Variants of an antibody Fv against a FAS1 domain-containing protein

Target, a FAS1 domain-containing protein: MADIVDTAVNAGSFSTLVAAVKAAGLVDTLKGTGPFTVFAPTDEAFAKLPKGTVDALLQDIPKLKKILTYHVVSGKVMAADVVKLKSAKTVEGEDVKIDASNGVKINNATVTTPDVAADNGVIHIIDTVLIPA

Starting Fv: VH: QVQLVQSGAEVKKPGASVKVSCKASGYTFTGYIINWVRQATGQGLEWMGWINPLIGVTGYAQKFQGRVTMTRNTSISTAYMELSSLRSEDTAVYYCARPHLPGRIIGFAYWGQGTTVTVSS VL: QSVLTQPPSVSAAPGQKVTISCSGSSSNIGKYLVSWYQQLPGTAPKLLIYDNNKRPSGIPDRFSGSKSGTSATLGITGLQTGDEADYYCGTVDSDKILAVVFGGGTKLTVL

The two are predicted to dock like this:
Amino acid sequence: MADIVDTAVNAGSFSTLVAAVKAAGLVDTLKGTGPFTVFAPTDEAFAKLPKGTVDALLQDIPKLKKILTYHVVSGKVMAADVVKLKSAKTVEGEDVKIDASNGVKINNATVTTPDVAADNGVIHIIDTVLIPA
Amino acid sequence: QVQLVQSGAEVKKPGASVKVSCKASGYTFTGYIINWVRQATGQGLEWMGWINPLIGVTGYAQKFQGRVTMTRNTSISTAYMELSSLRSEDTAVYYCARPHLPGRIIGFAYWGQGTTVTVSS
Amino acid sequence: QSVLTQPPSVSAAPGQKVTISCSGSSSNIGKYLVSWYQQLPGTAPKLLIYDNNKRPSGIPDRFSGSKSGTSATLGITGLQTGDEADYYCGTVDSDKILAVVFGGGTKLTVL
Repeated sequence: MADIVDTAVNAGSFSTLVAAVKAAGLVDTLKGTGPFTVFAPTDEAFAKLPKGTVDALLQDIPKLKKILTYHVVSGKVMAADVVKLKSAKTVEGEDVKIDASNGVKINNATVTTPDVAADNGVIHIIDTVLIPA
Repeated sequence: QVQLVQSGAEVKKPGASVKVSCKASGYTFTGYIINWVRQATGQGLEWMGWINPLIGVTGYAQKFQGRVTMTRNTSISTAYMELSSLRSEDTAVYYCARPHLPGRIIGFAYWGQGTTVTVSS
Repeated sequence: QSVLTQPPSVSAAPGQKVTISCSGSSSNIGKYLVSWYQQLPGTAPKLLIYDNNKRPSGIPDRFSGSKSGTSATLGITGLQTGDEADYYCGTVDSDKILAVVFGGGTKLTVL
């Protein structure tokens, strides 16, 4: 079984996320012991961002790190446990809100594929990039 | 039709720089990584690096760190590779390539036609 | 001294089967998806196999890929003279911080 980074590389549709993680210097962090829960936006999720948003983040690596770590929760939180929560504290420090009343939403993002296993945690695939306030 | 069309052949002297362009069409440019691969005459494929056009971030092969710069202009769907401090060993055909599926790192289904760079004194 | 090792050459008669091996390690083939490329003289490489064993549209099913442990194999059946080319495997390597690595290439001769 592969770690979270290996799993994202192999799964497909995460080229933007993998590139962002590498640019932010977070590869070794996410290959660490964990466990981690990662809400992983697809390339389609990134395509929903306004044109130029990601280009601006290239000039502001601390902000890129904030956005990426906002997608990470410490611990291994399976979908069965996610649905019991109203919020979760991210590694970035701000909470995400969880609404399980009609499918599972993390803020305004829908979880499209839950419980993708990795050696050091779990990935929940989402259709929208999470942006901290 | 997905297409990658590269700039024309270059002849350079040692110590100069070269910048090769790769214009993409037929797909959403920012949705896929662009890789650069070169091949000297009679030699195998050598990966140089990638650029994610959405973020503009890059990853370079260690061999080229400090000499290569990959950029893009999303408004014209064009990626660029610039190699500085050229040596005779840099004589090669340079390709841009795009993966088959979004999010993949490898599996280059679309290649530019290649740009021959000749470095001679 | 490629990270991925391929035989320098293979040969077989028309109509026969040939396999081309690609040996790597747990840091590359053991973890990441493998692709195979055909390169005819004077042309850009052409993708034959992606995701270890999948063919893009237009690649006939006589081309196949497989992966076991830290090795990958390209199989070609019903060999044709037009299959004479150089063949490369490629994958990602975690020890090179997610760099792309290629095998050294295998020249296929159809006799």

The site considered was mostly helical. It included acidic target residues (Asp3, Asp6, Asp43, Glu44), polar ones (Asn10, Ser13, Ser15, Thr16), small hydrophobic ones (Val5, Val9, Val18, Ala19, Ala47) and the basic Lys22. All structures and binding outcomes below were computed, and none was measured. Residues are numbered sequentially along each chain, not by an antibody scheme.

Each variant was made from, and compared with, the best design so far, called the baseline. The starting Fv could not be placed reliably on the target, so its contacts were unknown.

(1) Light-chain K31L replaced a positive side chain in CDR-L1 with a hydrophobic one. Predicted affinity fell. The variant had no dependable binding geometry either, so no contact could explain the loss.

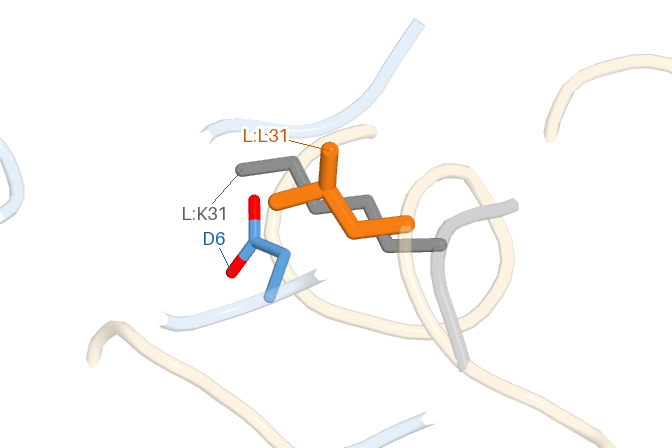
Light-chain K31L with target Asp6, showing the old side chain in gray, the new one in orange and the target in blue. Only one of the repeated predictions is pictured each time, with dashes for its possible hydrogen bonds; the text follows the consensus of the predictions, so the two can differ.

(2) Heavy-chain P102K/light-chain L33I exchanged a CDR-H3 proline for lysine and a CDR-L1 leucine for its β-branched isomer. The pair came out behind in the prediction. Placement remained uncertain, and the effects of the two edits could not be separated.

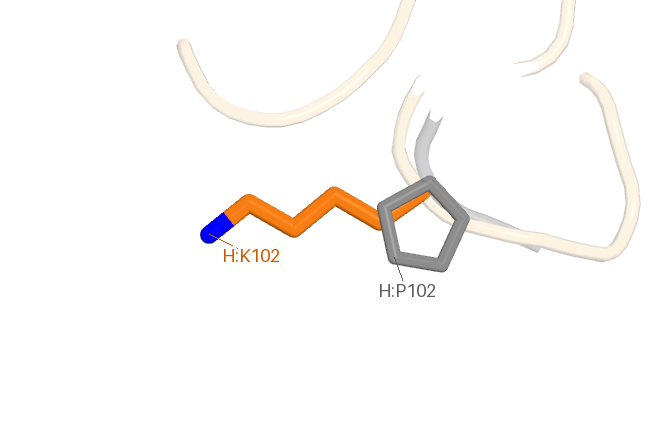
Heavy-chain P102K in superposed models, with no target residue near enough to draw.

(3) Heavy-chain P102Q changed the same proline to glutamine. Predicted affinity was lower, with no trustworthy contacts. Since both replacements fared poorly, proline may have usefully restricted the shape of the loop.

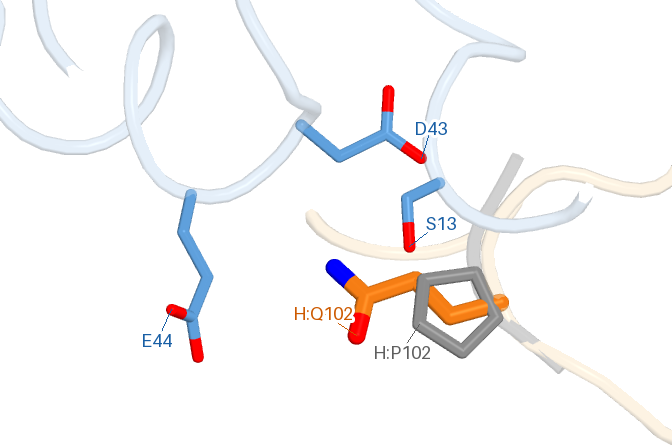
Heavy-chain P102Q with target Ser13, Asp43 and Glu44.

(4) Heavy-chain V57D/light-chain K31S added a negative charge to CDR-H2 and removed a positive one from CDR-L1. The combination was predicted to be harmful. A more negative Fv might suit this partly acidic site less well, but the complex was too uncertain to tell.

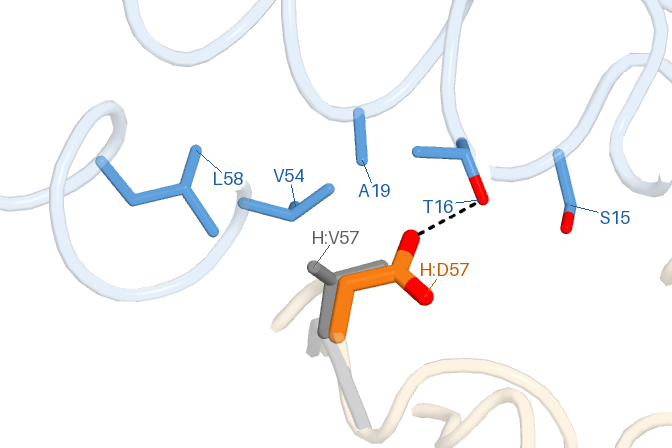
Heavy-chain V57D in superposed models, with target Ser15, Thr16, Ala19, Val54 and Leu58.

(5) Heavy-chain L54F put a larger, aromatic side chain in CDR-H2. Predicted affinity fell, and the Fv still lacked a settled position from which to infer a cause.

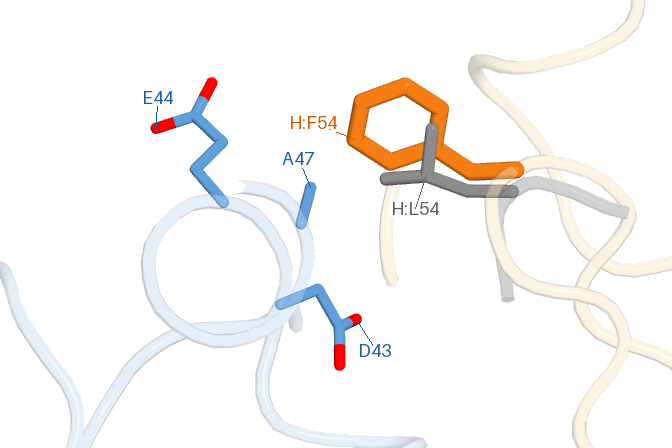
Heavy-chain L54F in superposed models, with target Asp43, Glu44 and Ala47.

(6) Heavy-chain I33V shortened a CDR-H1 side chain by one carbon. This variant came out behind in the prediction, with no defined interface to show why.

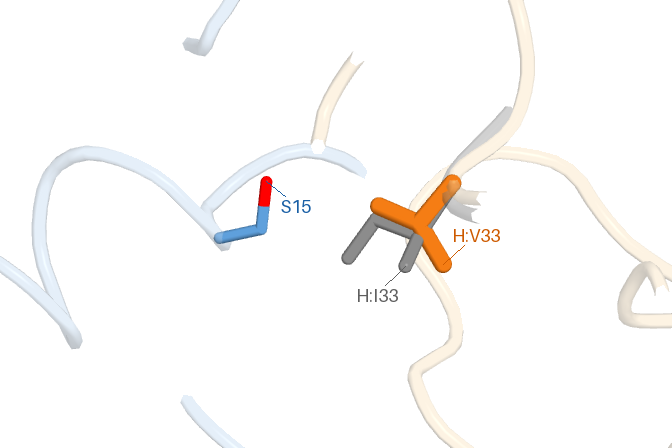
Heavy-chain I33V in superposed models, with target Ser15.

(7) Heavy-chain I105Y/light-chain K31F introduced aromatic rings into CDR-H3 and CDR-L1. Predicted affinity was lower. The binding mode stayed unresolved, and neither ring could be blamed individually.

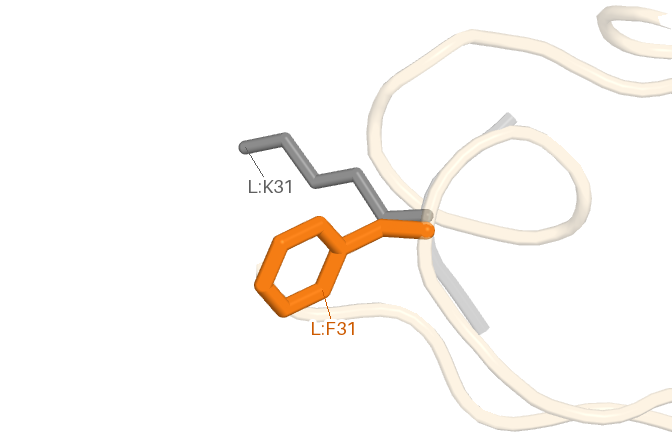
Light-chain K31F in superposed models, with no target residue within drawing range.

(8) Heavy-chain G31S/light-chain Y32K replaced a CDR-H1 glycine with serine and a CDR-L1 tyrosine with lysine. Together the edits were predicted to be harmful, for reasons the uncertain model did not reveal.

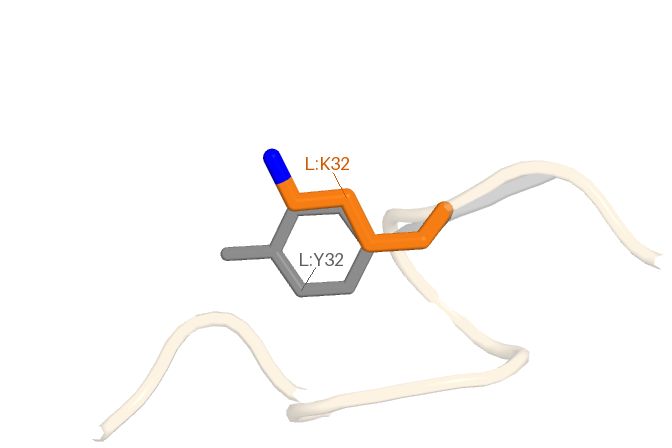
Light-chain Y32K in superposed models, with no target residue close enough to show.

(9) Heavy-chain G103H placed an imidazole side chain at a CDR-H3 glycine. Predicted affinity fell. The loop may have needed the small size or backbone freedom of glycine, although no reliable contacts were available to support this.

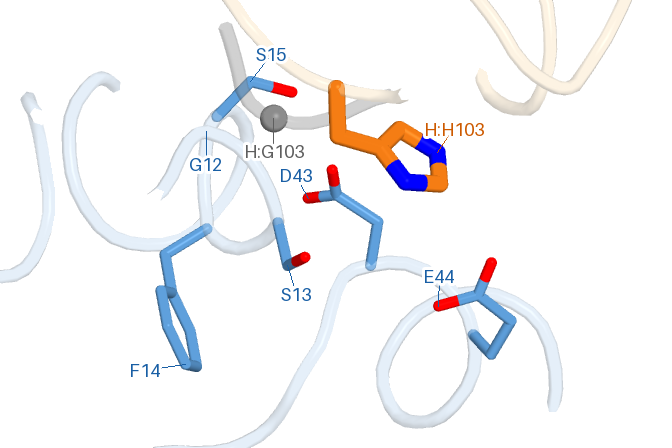
Heavy-chain G103H with target Gly12 through Ser15, Asp43 and Glu44.

(10) Heavy-chain I55N swapped a hydrophobic CDR-H2 side chain for a polar amide. It came out behind in the prediction, again without an interpretable interface. The starting Fv remained the baseline.

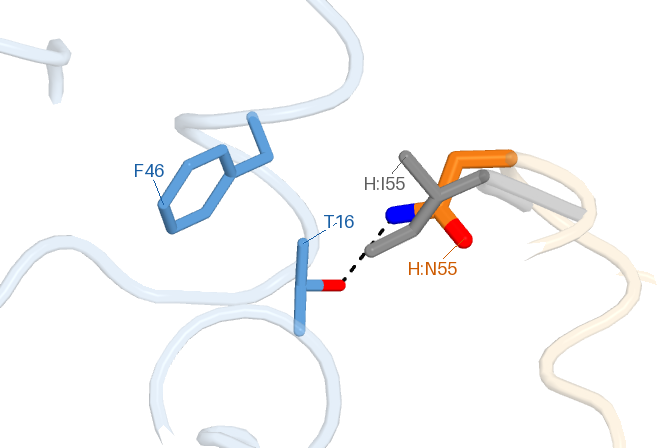
Heavy-chain I55N in superposed models, with target Thr16 and Phe46.

(11) Heavy-chain I55T replaced the same isoleucine with threonine. Predicted affinity rose sharply, and the variant became the baseline. The Fv now took a well-defined position, in which heavy-chain Thr55 hydrogen-bonded to target Thr16 and rested against it. Polarity alone was an unlikely explanation, given the result with asparagine. Threonine probably fitted because it kept the β-branch of isoleucine in a smaller side chain and offered a hydroxyl at a suitable distance.

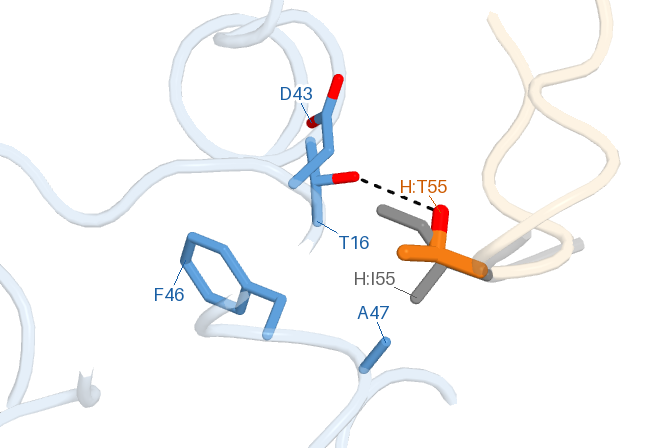
Heavy-chain I55T in superposed models, with target Thr16, Asp43, Phe46 and Ala47.

(12) Heavy-chain L54D put aspartate in place of a leucine that lay against target Asp43, Glu44 and Ala47. Predicted affinity was far lower, and the edit was discarded. The Fv could no longer be placed with confidence. A carboxylate was probably repelled by the two target acids, while also giving up the packing of leucine. The earlier phenylalanine result suggested that size or shape mattered here too.

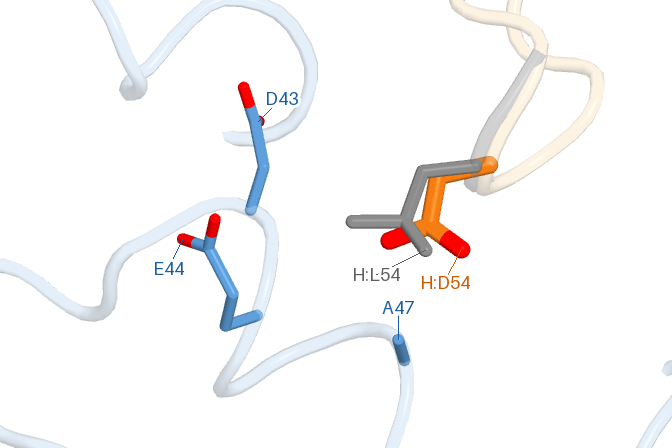
Heavy-chain L54D in superposed models, with target Asp43, Glu44 and Ala47.

(13) Light-chain K31R/K96D changed two lysines. Light-chain Lys31 had leaned on target Asp6, made a backbone hydrogen bond to target Asn10 and sat near the like charge of the target's own Lys31. Light-chain Lys96, in CDR-L3, had made no consistent contact. Predicted affinity was higher, and both edits were carried forward. Light-chain Arg31 kept the same neighbors and added salt bridges to target Asp3 and Asp6, while light-chain Asp96 formed one with target Lys22. Nearby, light-chain Leu98 gained packing against target Val18 and Ala19. Better charge pairing was the likely reason, although the share of each edit was unknown.

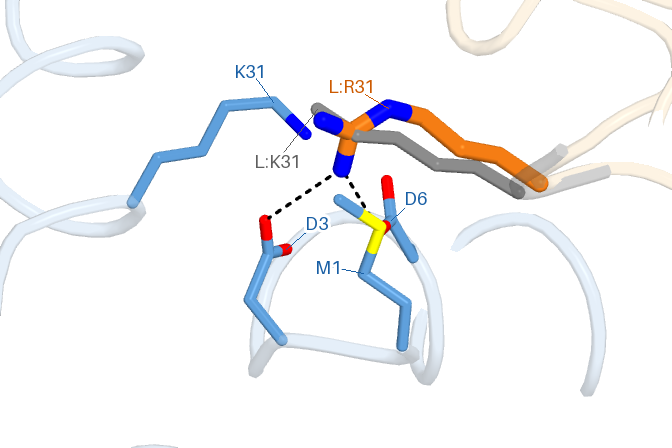
Light-chain K31R with target Met1, Asp3, Asp6 and Lys31.

(14) Light-chain V92F enlarged a CDR-L3 residue that had only grazed target Val9. The variant came out far ahead in the prediction and became the baseline. Light-chain Phe92 packed against that valine, suggesting that the ring filled a hydrophobic gap the shorter side chain had left open. The gain came despite the loss of a hydrogen bond from heavy-chain Arg104 to the backbone of target Asn10.

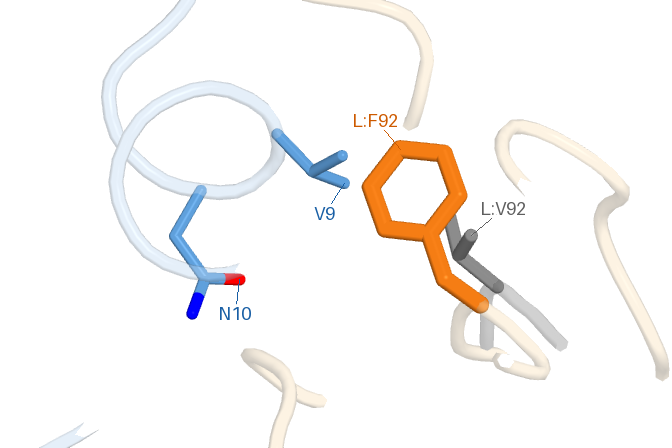
Light-chain V92F with target Val9 and Asn10.

(15) Heavy-chain R104T/light-chain D96S replaced two charged residues with small hydroxyl-bearing ones. The CDR-H3 arginine had hydrogen-bonded to the backbone of target Ala11, and the aspartate had paired with target Lys22. Predicted affinity fell steeply, and the baseline was retained. Both interactions disappeared: heavy-chain Thr104 merely brushed target Gly12 and Ser13, and light-chain Ser96 found no stable partner. Light-chain Ile97 lost contact with target Val5, and light-chain Leu98 traded target Val18 and Ala19 for Val5. New packing of heavy-chain Val57 against target Val54 evidently did not compensate. The lost polar contacts and rearranged CDR-L3 packing plausibly explained the fall, but neither edit was tested alone.

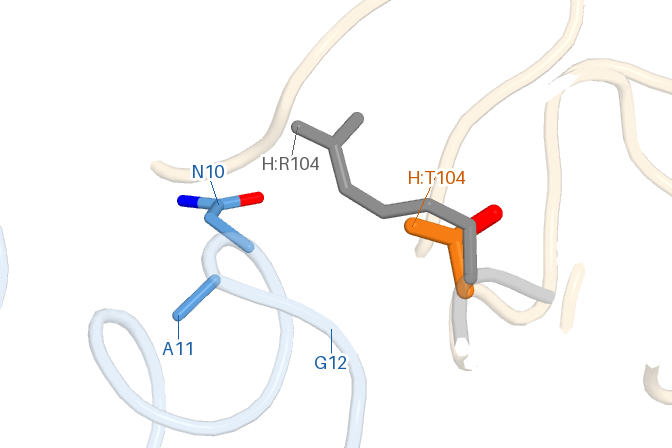
Heavy-chain R104T with target Asn10, Ala11 and Gly12.

(16) Heavy-chain R104K substituted lysine for the arginine that bonded to the backbone of target Ala11. The edit was predicted to be harmless but offered no clear gain, so it was not kept. Heavy-chain Lys104 hydrogen-bonded to the backbone of target Asn10 and lay against target Ala11, while light-chain Ile97 exchanged packing with target Lys22 for target Val27. Either long, basic side chain appeared able to reach this stretch of backbone.

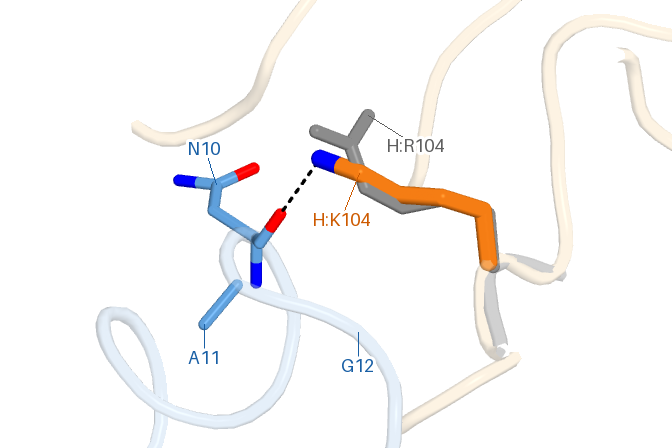
Heavy-chain R104K with target Asn10, Ala11 and Gly12.

The best design overall was variant 14, carrying heavy-chain I55T and light-chain K31R/V92F/K96D. Its predicted affinity was far higher than that of the starting Fv, and its interface was modelled with confidence.

Final Fv: VH: QVQLVQSGAEVKKPGASVKVSCKASGYTFTGYIINWVRQATGQGLEWMGWINPLTGVTGYAQKFQGRVTMTRNTSISTAYMELSSLRSEDTAVYYCARPHLPGRIIGFAYWGQGTTVTVSS VL: QSVLTQPPSVSAAPGQKVTISCSGSSSNIGRYLVSWYQQLPGTAPKLLIYDNNKRPSGIPDRFSGSKSGTSATLGITGLQTGDEADYYCGTFDSDDILAVVFGGGTKLTVL

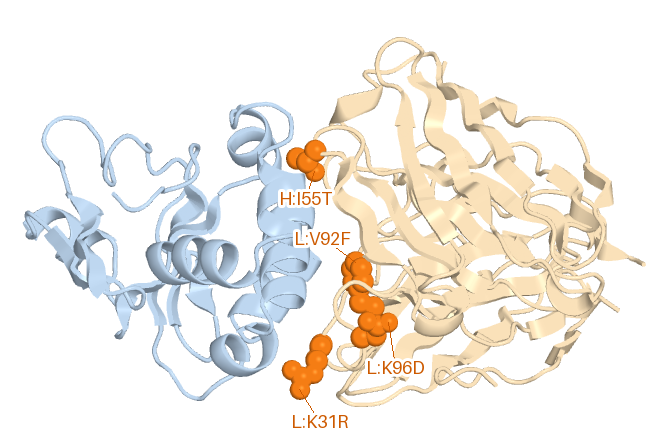
The whole final complex, with the target in pale blue, the Fv in pale orange and side chains that differ from the start as orange spheres.

On the heavy chain, the predictions favored a small, β-branched hydroxyl residue at position 55 against target Thr16, and leucine at 54 beside target Asp43, Glu44 and Ala47. They accepted arginine or lysine at 104 to reach the target backbone. In the final model, heavy-chain Trp50, Asn52 and Ile105 gathered around target Ser15, and heavy-chain Gly103 bonded backbone to backbone with target Ser13.

On the light chain, the predictions favored a large hydrophobic ring at position 92 over target Val9. They also favored, as a pair, arginine at 31 facing target Asp3 and Asp6 and aspartate at 96 facing target Lys22. Light-chain Tyr32 and Leu33 engaged target Asp6, Val9 and Asn10, while light-chain Ile97 and Leu98 covered the neighboring hydrophobic surface.

The predictions most strongly disfavored an acid at heavy-chain 54 and the joint removal of the charged side chains at heavy-chain 104 and light-chain 96. With less structural support, they also weighed against an uncharged residue at light-chain 31 and against the replacements tried at heavy-chain Ile33, Pro102 and Gly103.